# Side-chain swaps in a minibinder against EutQ

The target was the ethanolamine utilization protein EutQ from Pseudomonadota.

Target sequence: MSVTLYRRAEVDFTLVDPAATPDGEYALARLIGVKQSATLGGGLVKFDNCSIEWTLLYDEILVVLSGRFRLRYGEQLENTVEAGPGDVLWLPNKTRLAYEGEKAELFFAVYPGNWRTLNGYPEV

Starting binder sequence: QKKLSPSEIAEALKLFPKDREKRRAIVRELQRLAVDNGGGLDVNVDDLVEIVKKYSDLSYDDALQIAEAHLQSYIENQQ

Computed backbone of the complex, before any changes:
Amino acid sequence: MSVTLYRRAEVDFTLVDPAATPDGEYALARLIGVKQSATLGGGLVKFDNCSIEWTLLYDEILVVLSGRFRLRYGEQLENTVEAGPGDVLWLPNKTRLAYEGEKAELFFAVYPGNWRTLNGYPEV
Amino acid sequence: QKKLSPSEIAEALKLFPKDREKRRAIVRELQRLAVDNGGGLDVNVDDLVEIVKKYSDLSYDDALQIAEAHLQSYIENQQ
């Protein structure tokens, strides 16, 4: 494996569950997966006019690249943090959250990158 | 562990109750069970079925199909 450049203009995003976000967008580009790294996963993600609930099975770092990002978190999603371009979020494993945004694009990194395998699921 | 195709997931998910409150309850409980049991690794299939049948009149087989399709889709849709 060697150094790889992912040029933003050439990144293809995949819409995730578009029926669940008819007036918005949740889209994902998984650039670094288990074929590229033994430890990390990473890529780009978009959130626009959506609220994607999840409980993490990994540690996550987010960097806001553009737009406005909002994260609700806690067992009742009772806490809120907003972030803009250049801001960095640390999301520890097992955090219950909702990803939200207004035309938000972020870089994400997750550890371990093989969290699906470790939890008995096929890799994507 | 079964791996369902995208079309098999879509067909299975059509079996969800149409009532929004019941669907939300099923989804919440399935996801909580999975998180509490290593992402679903240690989940007993009878517990999955019990969650779905609590909010529906589905058969055991249909309830299991929905639960497995939802959990697969839920895991696949993450980062």
């Amino acid at each position: 494996m060697s150094v790889t450049l992912y040029r933003r203009a050439e990144v293809d995003f995949t819409l995730v569950d578009p029926a669940a976000t008819p007036d918005g967008e949740y889209a994902l580009a998984r650039l670094i997966g288990v074929k590229q790294s033994a430890t990390l996963g990473g890529g780009l993600v978009k959130f626009d006019n959506c609220s994607i609930e999840w409980t993490l099975l990994y540690d996550e770092i987010l960097v806001v690249l553009s737009g406005r990002f909002r994260l609700r978190y806690g067992e009742q999603l009772e806490n809120t943090v907003e972030a803009g371009p250049g801001d960095v979020l640390w999301l520890p494993n097992k955090t219950r959250l909702a990803y939200e945004g207004e035309k938000a694009e972020l870089f994400f990194a997750v550890y371990p990158g093989n969290w699906r395998t470790l939890n008995g699921y096929p890799e994507v | 562990q079964k791996k369902l195709s995208p079309s098999e997931i879509a067909e299975a998910l059509k079996l969800f109750p149409k009532d929004r409150e019941k669907r939300r309850a099923i989804v919440r409980e399935l996801q909580r069970l999975a998180v509490d049991n290593g992402g679903g690794l240690d989940v007993n299939v009878d517990d999955l079925v019990e969650i779905v049948k609590k909010y529906s009149d589905l058969s055991y087989d249909d309830a299991l199909q929905i639960a497995e399709a939802h959990l697969q889709s839920y895991i696949e849709n993450q980062q």

Every structure and outcome here reflects a computed prediction of the interface, not a laboratory measurement.

## The binder's C-terminal end and target Trp54

The first variant put phenylalanine in place of binder Tyr74 and was about level with the start by the score. Either ring lay against target Trp54, suggesting that the hydroxyl added little here. The starting design remained the incumbent, the best so far and the base for further swaps.

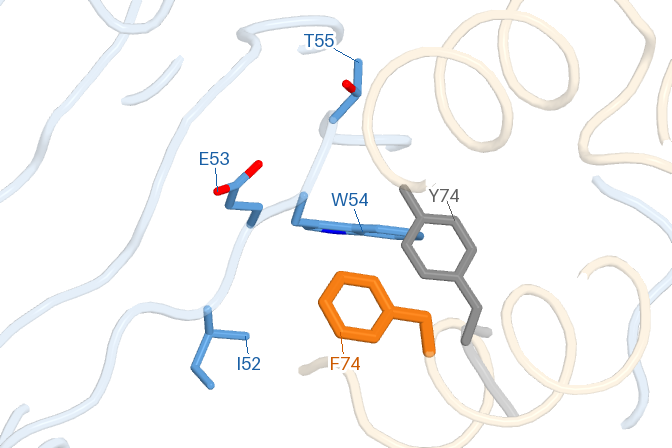
Phenylalanine in place of Tyr74 near target Trp54, with the old side chain gray, the new one orange and target residues blue. The close-ups each come from a single predicted structure, whose polar contacts are dashed; only those that persist from model to model count as bonds in the text.

Valine in place of binder Ile75 was computed to be neutral and was not kept. The smaller side chain held target Trp115, Tyr121 and the backbone hydrogen bond to Arg116, but no longer packed against Trp54 or Arg116. That packing was apparently dispensable.

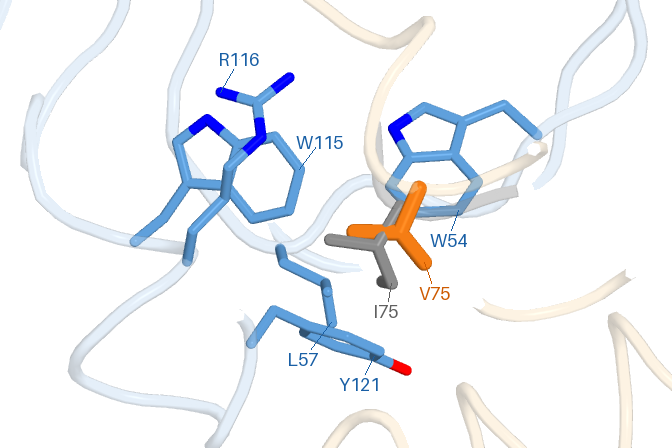
Valine in place of Ile75, with target Trp54, Trp115 and Tyr121.

Arginine in place of binder Gln78 left predicted affinity about the same, so the incumbent stood. It added a hydrogen bond to target Tyr26 while preserving packing against Trp54 and Trp115 and backbone bonds to Arg30 and Arg116. The shared contacts probably mattered more than the side chain's tip.

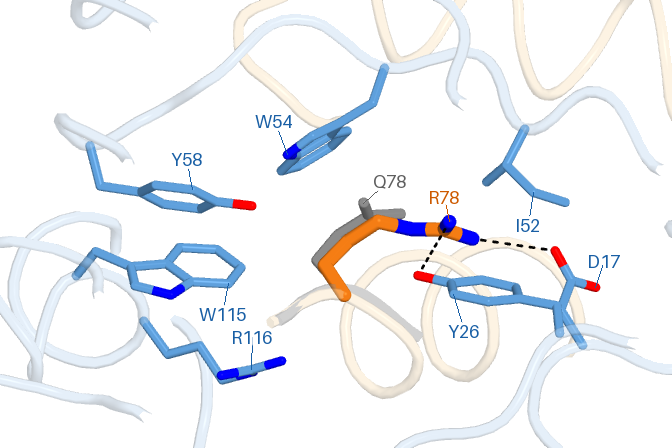
Arginine in place of Gln78, with target Tyr26, Trp54 and Trp115.

A variant with glutamate in place of binder Lys3, asparagine in place of Tyr74 and phenylalanine in place of Glu76 was inferior by the score. The original residues had touched target Pro122, Trp54 and Val124, respectively. The altered binder could not be placed reliably, leaving the cause open.

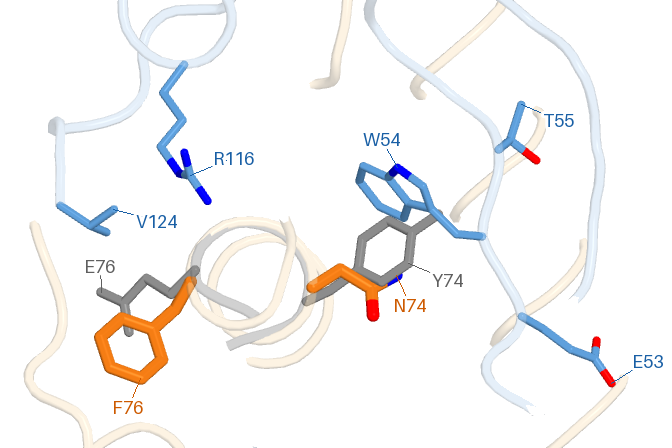
Phenylalanine in place of Glu76 and asparagine in place of Tyr74, with target Trp54 and Val124.

## The pocket at target Phe108 and binder helix 2

Methionine in place of binder Ile75, histidine in place of Asn77 and leucine in place of Gln79 were together predicted to stabilize the complex. Methionine reached target Leu57, and histidine hydrogen-bonded to target Asp17. Leucine kept glutamine's contacts with target Leu28 and Phe108 and added Val45, Glu60 and Val110, plus backbone bonds to Arg30 and Tyr58. A hydrocarbon plausibly suited this largely nonpolar pocket better than an amide, though no swap was tested alone. All three entered the incumbent.

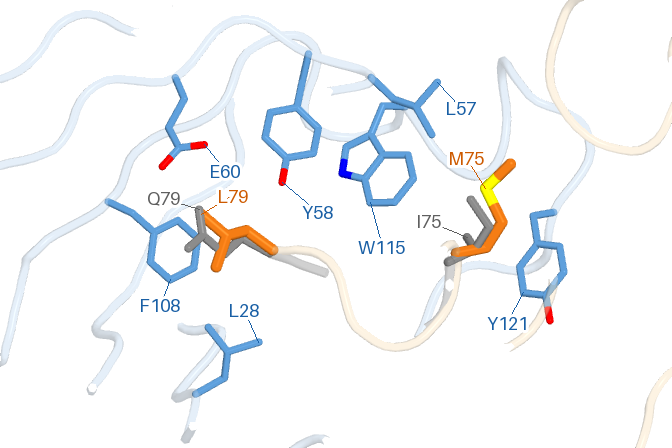
Leucine in place of Gln79 and methionine in place of Ile75, with target Leu28, Leu57 and Phe108.

Leucine in place of binder Arg32, threonine in place of Gly38 and isoleucine in place of Leu79 were computed to be strongly unfavorable. No dependable pose emerged. The arginine had formed a salt bridge with target Glu75 and a hydrogen bond to the Lys94 backbone, which leucine's side chain could not supply, but the other swaps may also have contributed.

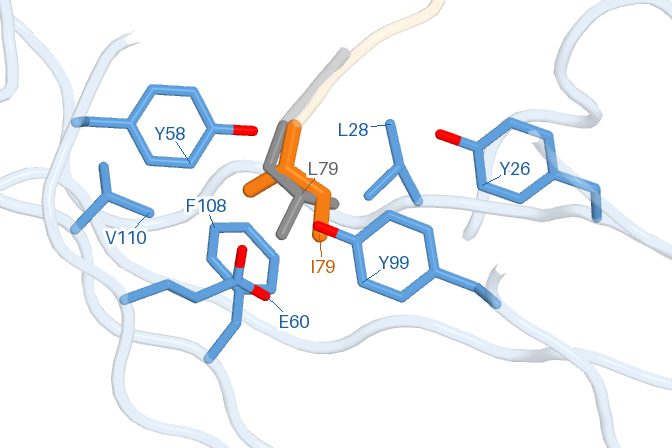
Isoleucine in place of Leu79, with target Leu28, Phe108 and Val110.

With leucine in place of Arg24 and methionine in place of Glu76, the binder was expected to have reduced affinity. Methionine kept the backbone bond to target Arg30 and touched Val124. The arginine's salt bridge to target Glu53 disappeared, a plausible cost, as did binder Leu79's contact with target Val110.

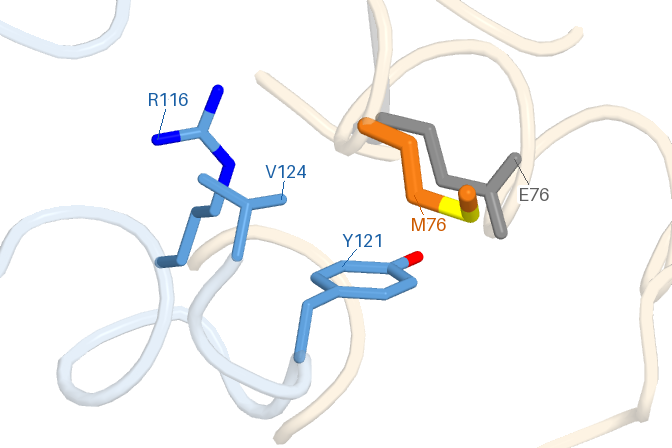
Methionine in place of Glu76, with target Arg116, Tyr121 and Val124.

Lysine in place of binder Arg28, leucine in place of Arg32 and alanine in place of Gln72 made a variant far inferior by the score. Its placement was uncertain. Binder Arg28 had rested against target Arg96, while the glutamine had only grazed target Tyr121. Another large setback on losing binder Arg32 suggested, without proving, that its polar contacts mattered.

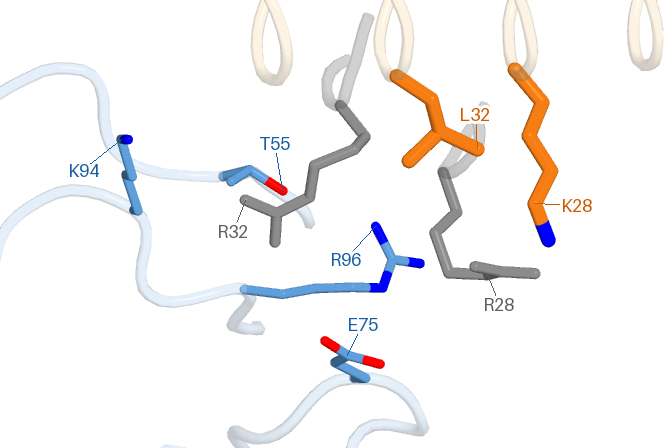
Leucine in place of Arg32 and lysine in place of Arg28, with target Glu75, Lys94 and Arg96.

Isoleucine in place of both binder Leu41 and Leu79 was predicted to destabilize the complex. Residue 41 shifted from target Gly120 to Asn119. Residue 79 kept target Phe108 and gained Tyr99 but left Leu28, Val45, Glu60 and Val110, and binder Arg32 lost its salt bridge. Branching beside the backbone may have fitted the pocket poorly.

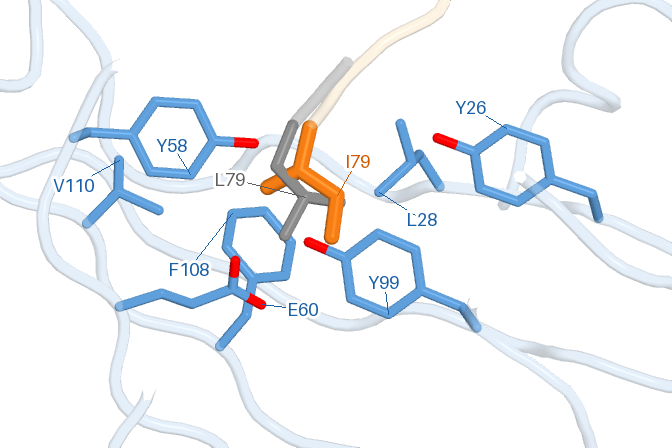
Isoleucine in place of Leu79, with target Leu28, Tyr99 and Phe108.

Leucine in place of binder Glu76, glycine in place of Gln78 and tryptophan in place of Leu79 were expected to reduce affinity sharply. The pose was unresolved. Glycine removed a side chain that had lain against target Trp54, Tyr58 and Trp115, and tryptophan may have been too large for the pocket.

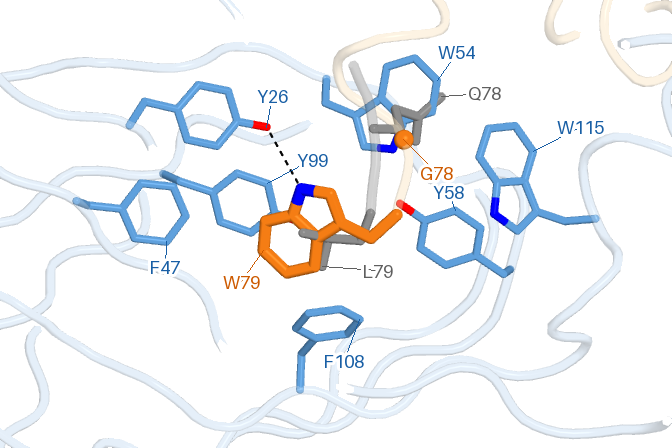
Tryptophan in place of Leu79 and glycine in place of Gln78, with target Trp54, Phe108 and Trp115.

## Binder helix 4 and neighboring contacts

Valine in place of binder Ile66 and tyrosine in place of His70 were computed to be favorable, and both were carried forward. Position 66 had no consistent target contact either way, whereas tyrosine reached target Ala20, which histidine had not. Binder Gln31 also gained a hydrogen bond to the target's Glu53 backbone. Either new contact could have helped.

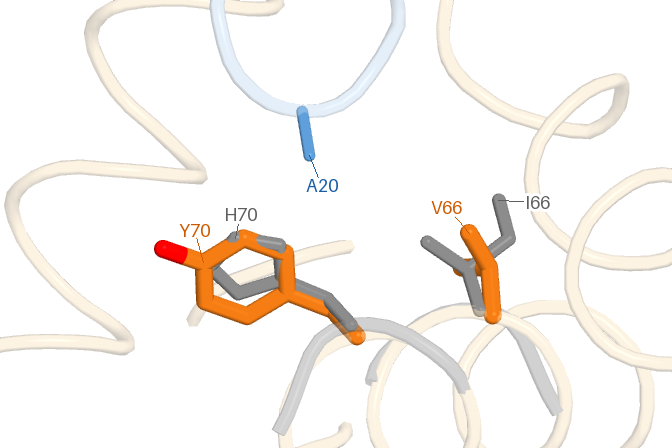
Tyrosine in place of His70 and valine in place of Ile66, with target Ala20 and the old binder overlaid on the new pose.

Threonine in place of binder Leu41 with valine in place of Glu76 was predicted to destabilize the complex greatly. Residue 41 moved from target Tyr121 to Asn119 and Gly120. Residue 76 lost target Val124 and its backbone bond to Arg116. The short, branched replacements may have lacked reach or shifted the backbone.

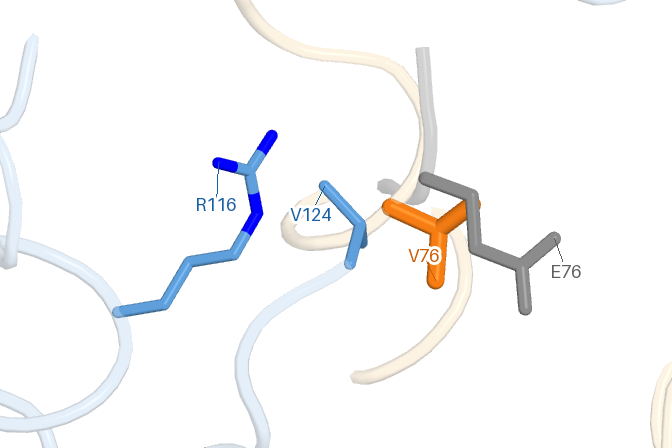
Valine in place of Glu76, with target Arg116 and Val124.

The next variant, with lysine in place of binder Arg24, phenylalanine in place of Tyr74 and methionine in place of Leu79, was inferior by the score. Methionine added target Phe47 and Tyr99 to the pocket contacts. However, lysine dropped the arginine's salt bridge, by then with target Asp23, and binder residues 31 and 74 lost hydrogen bonds to the target's Glu53 backbone. The polar losses perhaps outweighed the extra packing.

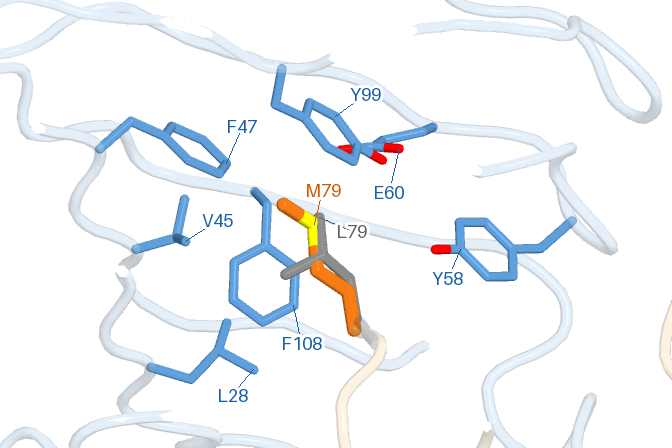
Methionine in place of Leu79, with target Val45, Phe47, Tyr99 and Phe108.

On its own, tyrosine in place of binder Leu79 was computed to be highly unfavorable. Leucine had nestled against target Val45 and Phe108, while the variant had no trustworthy placement. As with tryptophan, a bulky, rigid ring probably fitted badly.

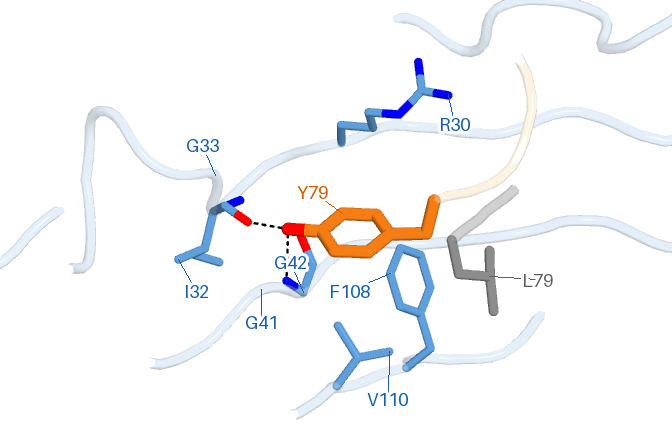
Tyrosine in place of Leu79, with target Arg30, Phe108 and Val110.

## Binder helix 2 and the loops

Tyrosine in place of binder Arg20, asparagine in place of Gln31 and glutamate in place of Asp36 were expected to reduce affinity. The originals had, respectively, brushed target Pro22, hydrogen-bonded to the Glu53 backbone and formed a salt bridge with Arg96. No replacement held a lasting contact, suggesting that length mattered even where the amide or charge was preserved.

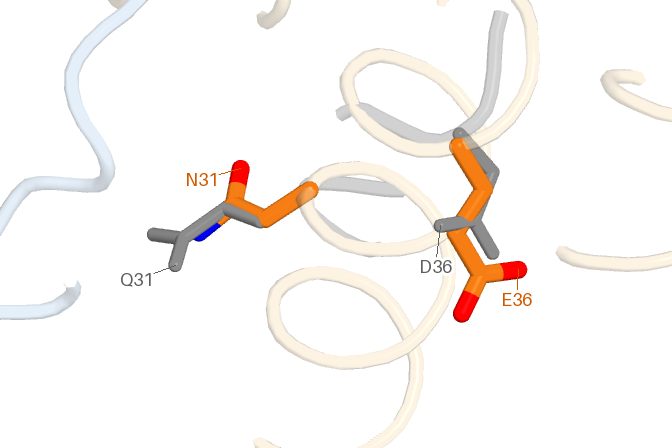
Asparagine in place of Gln31 and glutamate in place of Asp36, with the old binder overlaid on the new pose.

Isoleucine in place of binder Gly38, methionine in place of Tyr74 and tyrosine in place of Met75 proved far inferior by the score. Residue 74 still touched target Trp54 but lost its bond to Glu53, and residue 75 traded target Trp54 for Leu57 and Asn119. Binder Glu76 lost its backbone bond to target Arg116. Replacing the flexible glycine may also have strained its loop.

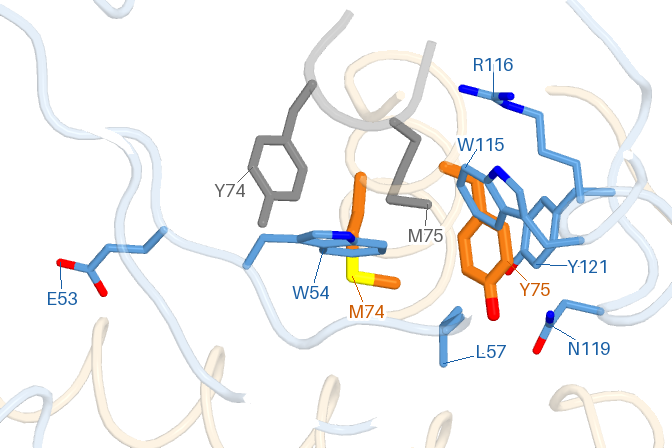
Tyrosine in place of Met75 and methionine in place of Tyr74, with target Glu53, Trp54 and Tyr121.

Valine in place of binder Leu13, leucine in place of Val27 and glutamine in place of Leu41 were predicted to destabilize the complex. Residue 13 lost target Asp17, and residue 27 its faint contact with target Ala19 and Ala20. Like threonine earlier, glutamine left target Tyr121 for Asn119 and Gly120, consistent with that ring preferring leucine's nonpolar surface.

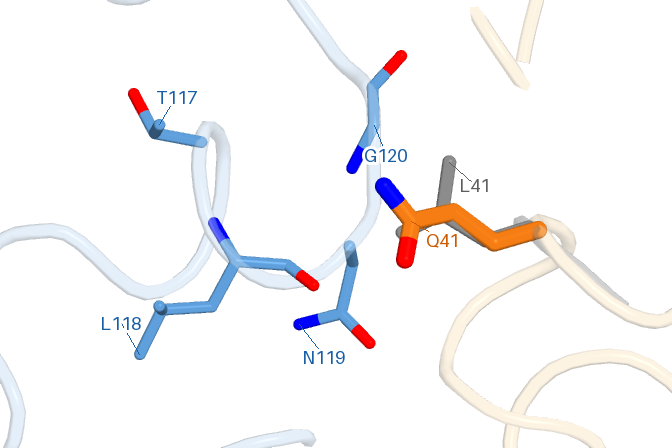
Glutamine in place of Leu41, with target Asn119 and Gly120 and the old binder overlaid on the new pose.

Valine in place of binder Lys3 was superior by the score and joined the incumbent. Neither residue touched the target consistently, so the contacts did not explain the gain.

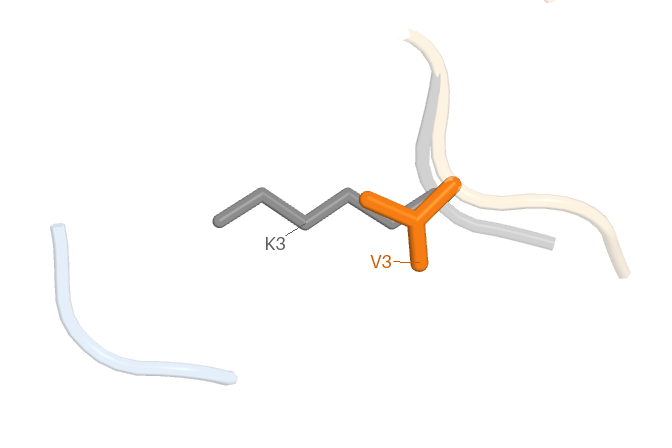
Valine in place of Lys3, with no target residue near enough to draw.

Leucine in place of binder Ala34 was expected to enhance affinity greatly and was kept. Neither residue held a target contact. Binder Gln31 gained packing against target Glu53, and binder Met75 against target Pro122, while other contacts faded, including binder Tyr70's with target Ala20. Leucine may have adjusted the binder's internal packing, but the contacts left the size of the gain unexplained.

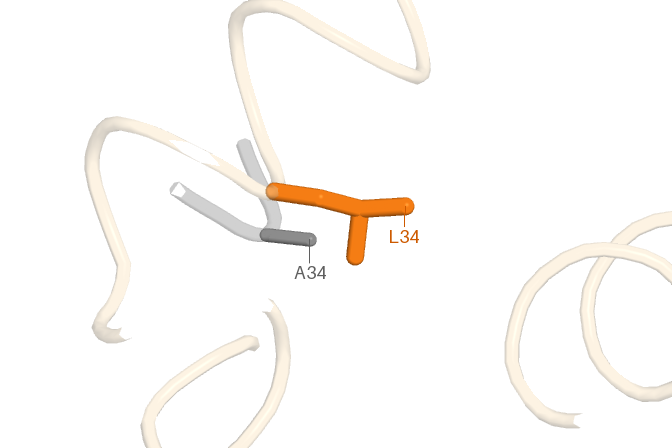
Leucine in place of Ala34, with no target residue near enough to draw.

## The whole interface

This last incumbent was the overall best, far superior to the start by the score. It carried the new residues Val3, Leu34, Val66, Tyr70, Met75, His77 and Leu79.

Final binder sequence: QKVLSPSEIAEALKLFPKDREKRRAIVRELQRLLVDNGGGLDVNVDDLVEIVKKYSDLSYDDALQVAEAYLQSYMEHQL

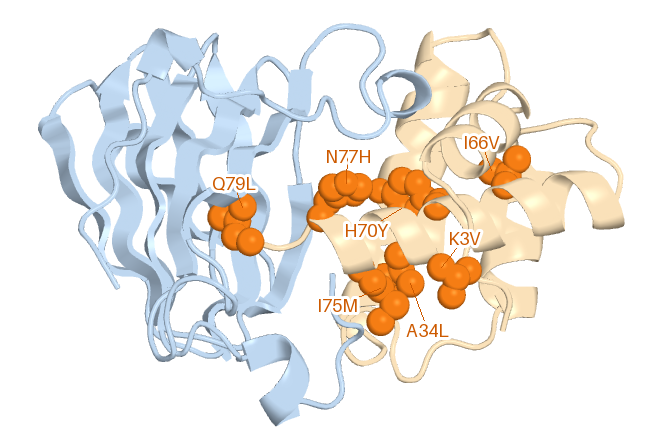
The final complex, with the target pale blue, the binder pale orange and side chains that differ from the start as orange spheres.

The predictions favored an interface carried by binder residues 74 to 79, with backbone hydrogen bonds to target Tyr26, Arg30 and Arg116. They preferred an aromatic ring at 74 against target Trp54, a nonaromatic hydrophobic residue at 75, glutamate at 76, a long polar side chain at 78 and leucine at 79 beside target Phe108. Histidine at 77 was never assessed alone.

Elsewhere on the binder, they favored keeping Arg24, Gln31, Arg32 and Asp36 for polar contacts and Leu41 against target Tyr121. Valine at 3 and leucine at 34 each helped without steady target contact. They disfavored tyrosine at 79 and, on evidence from combined swaps only, tryptophan or isoleucine there, polar residues at 41 and removal of the salt bridges from helix 2.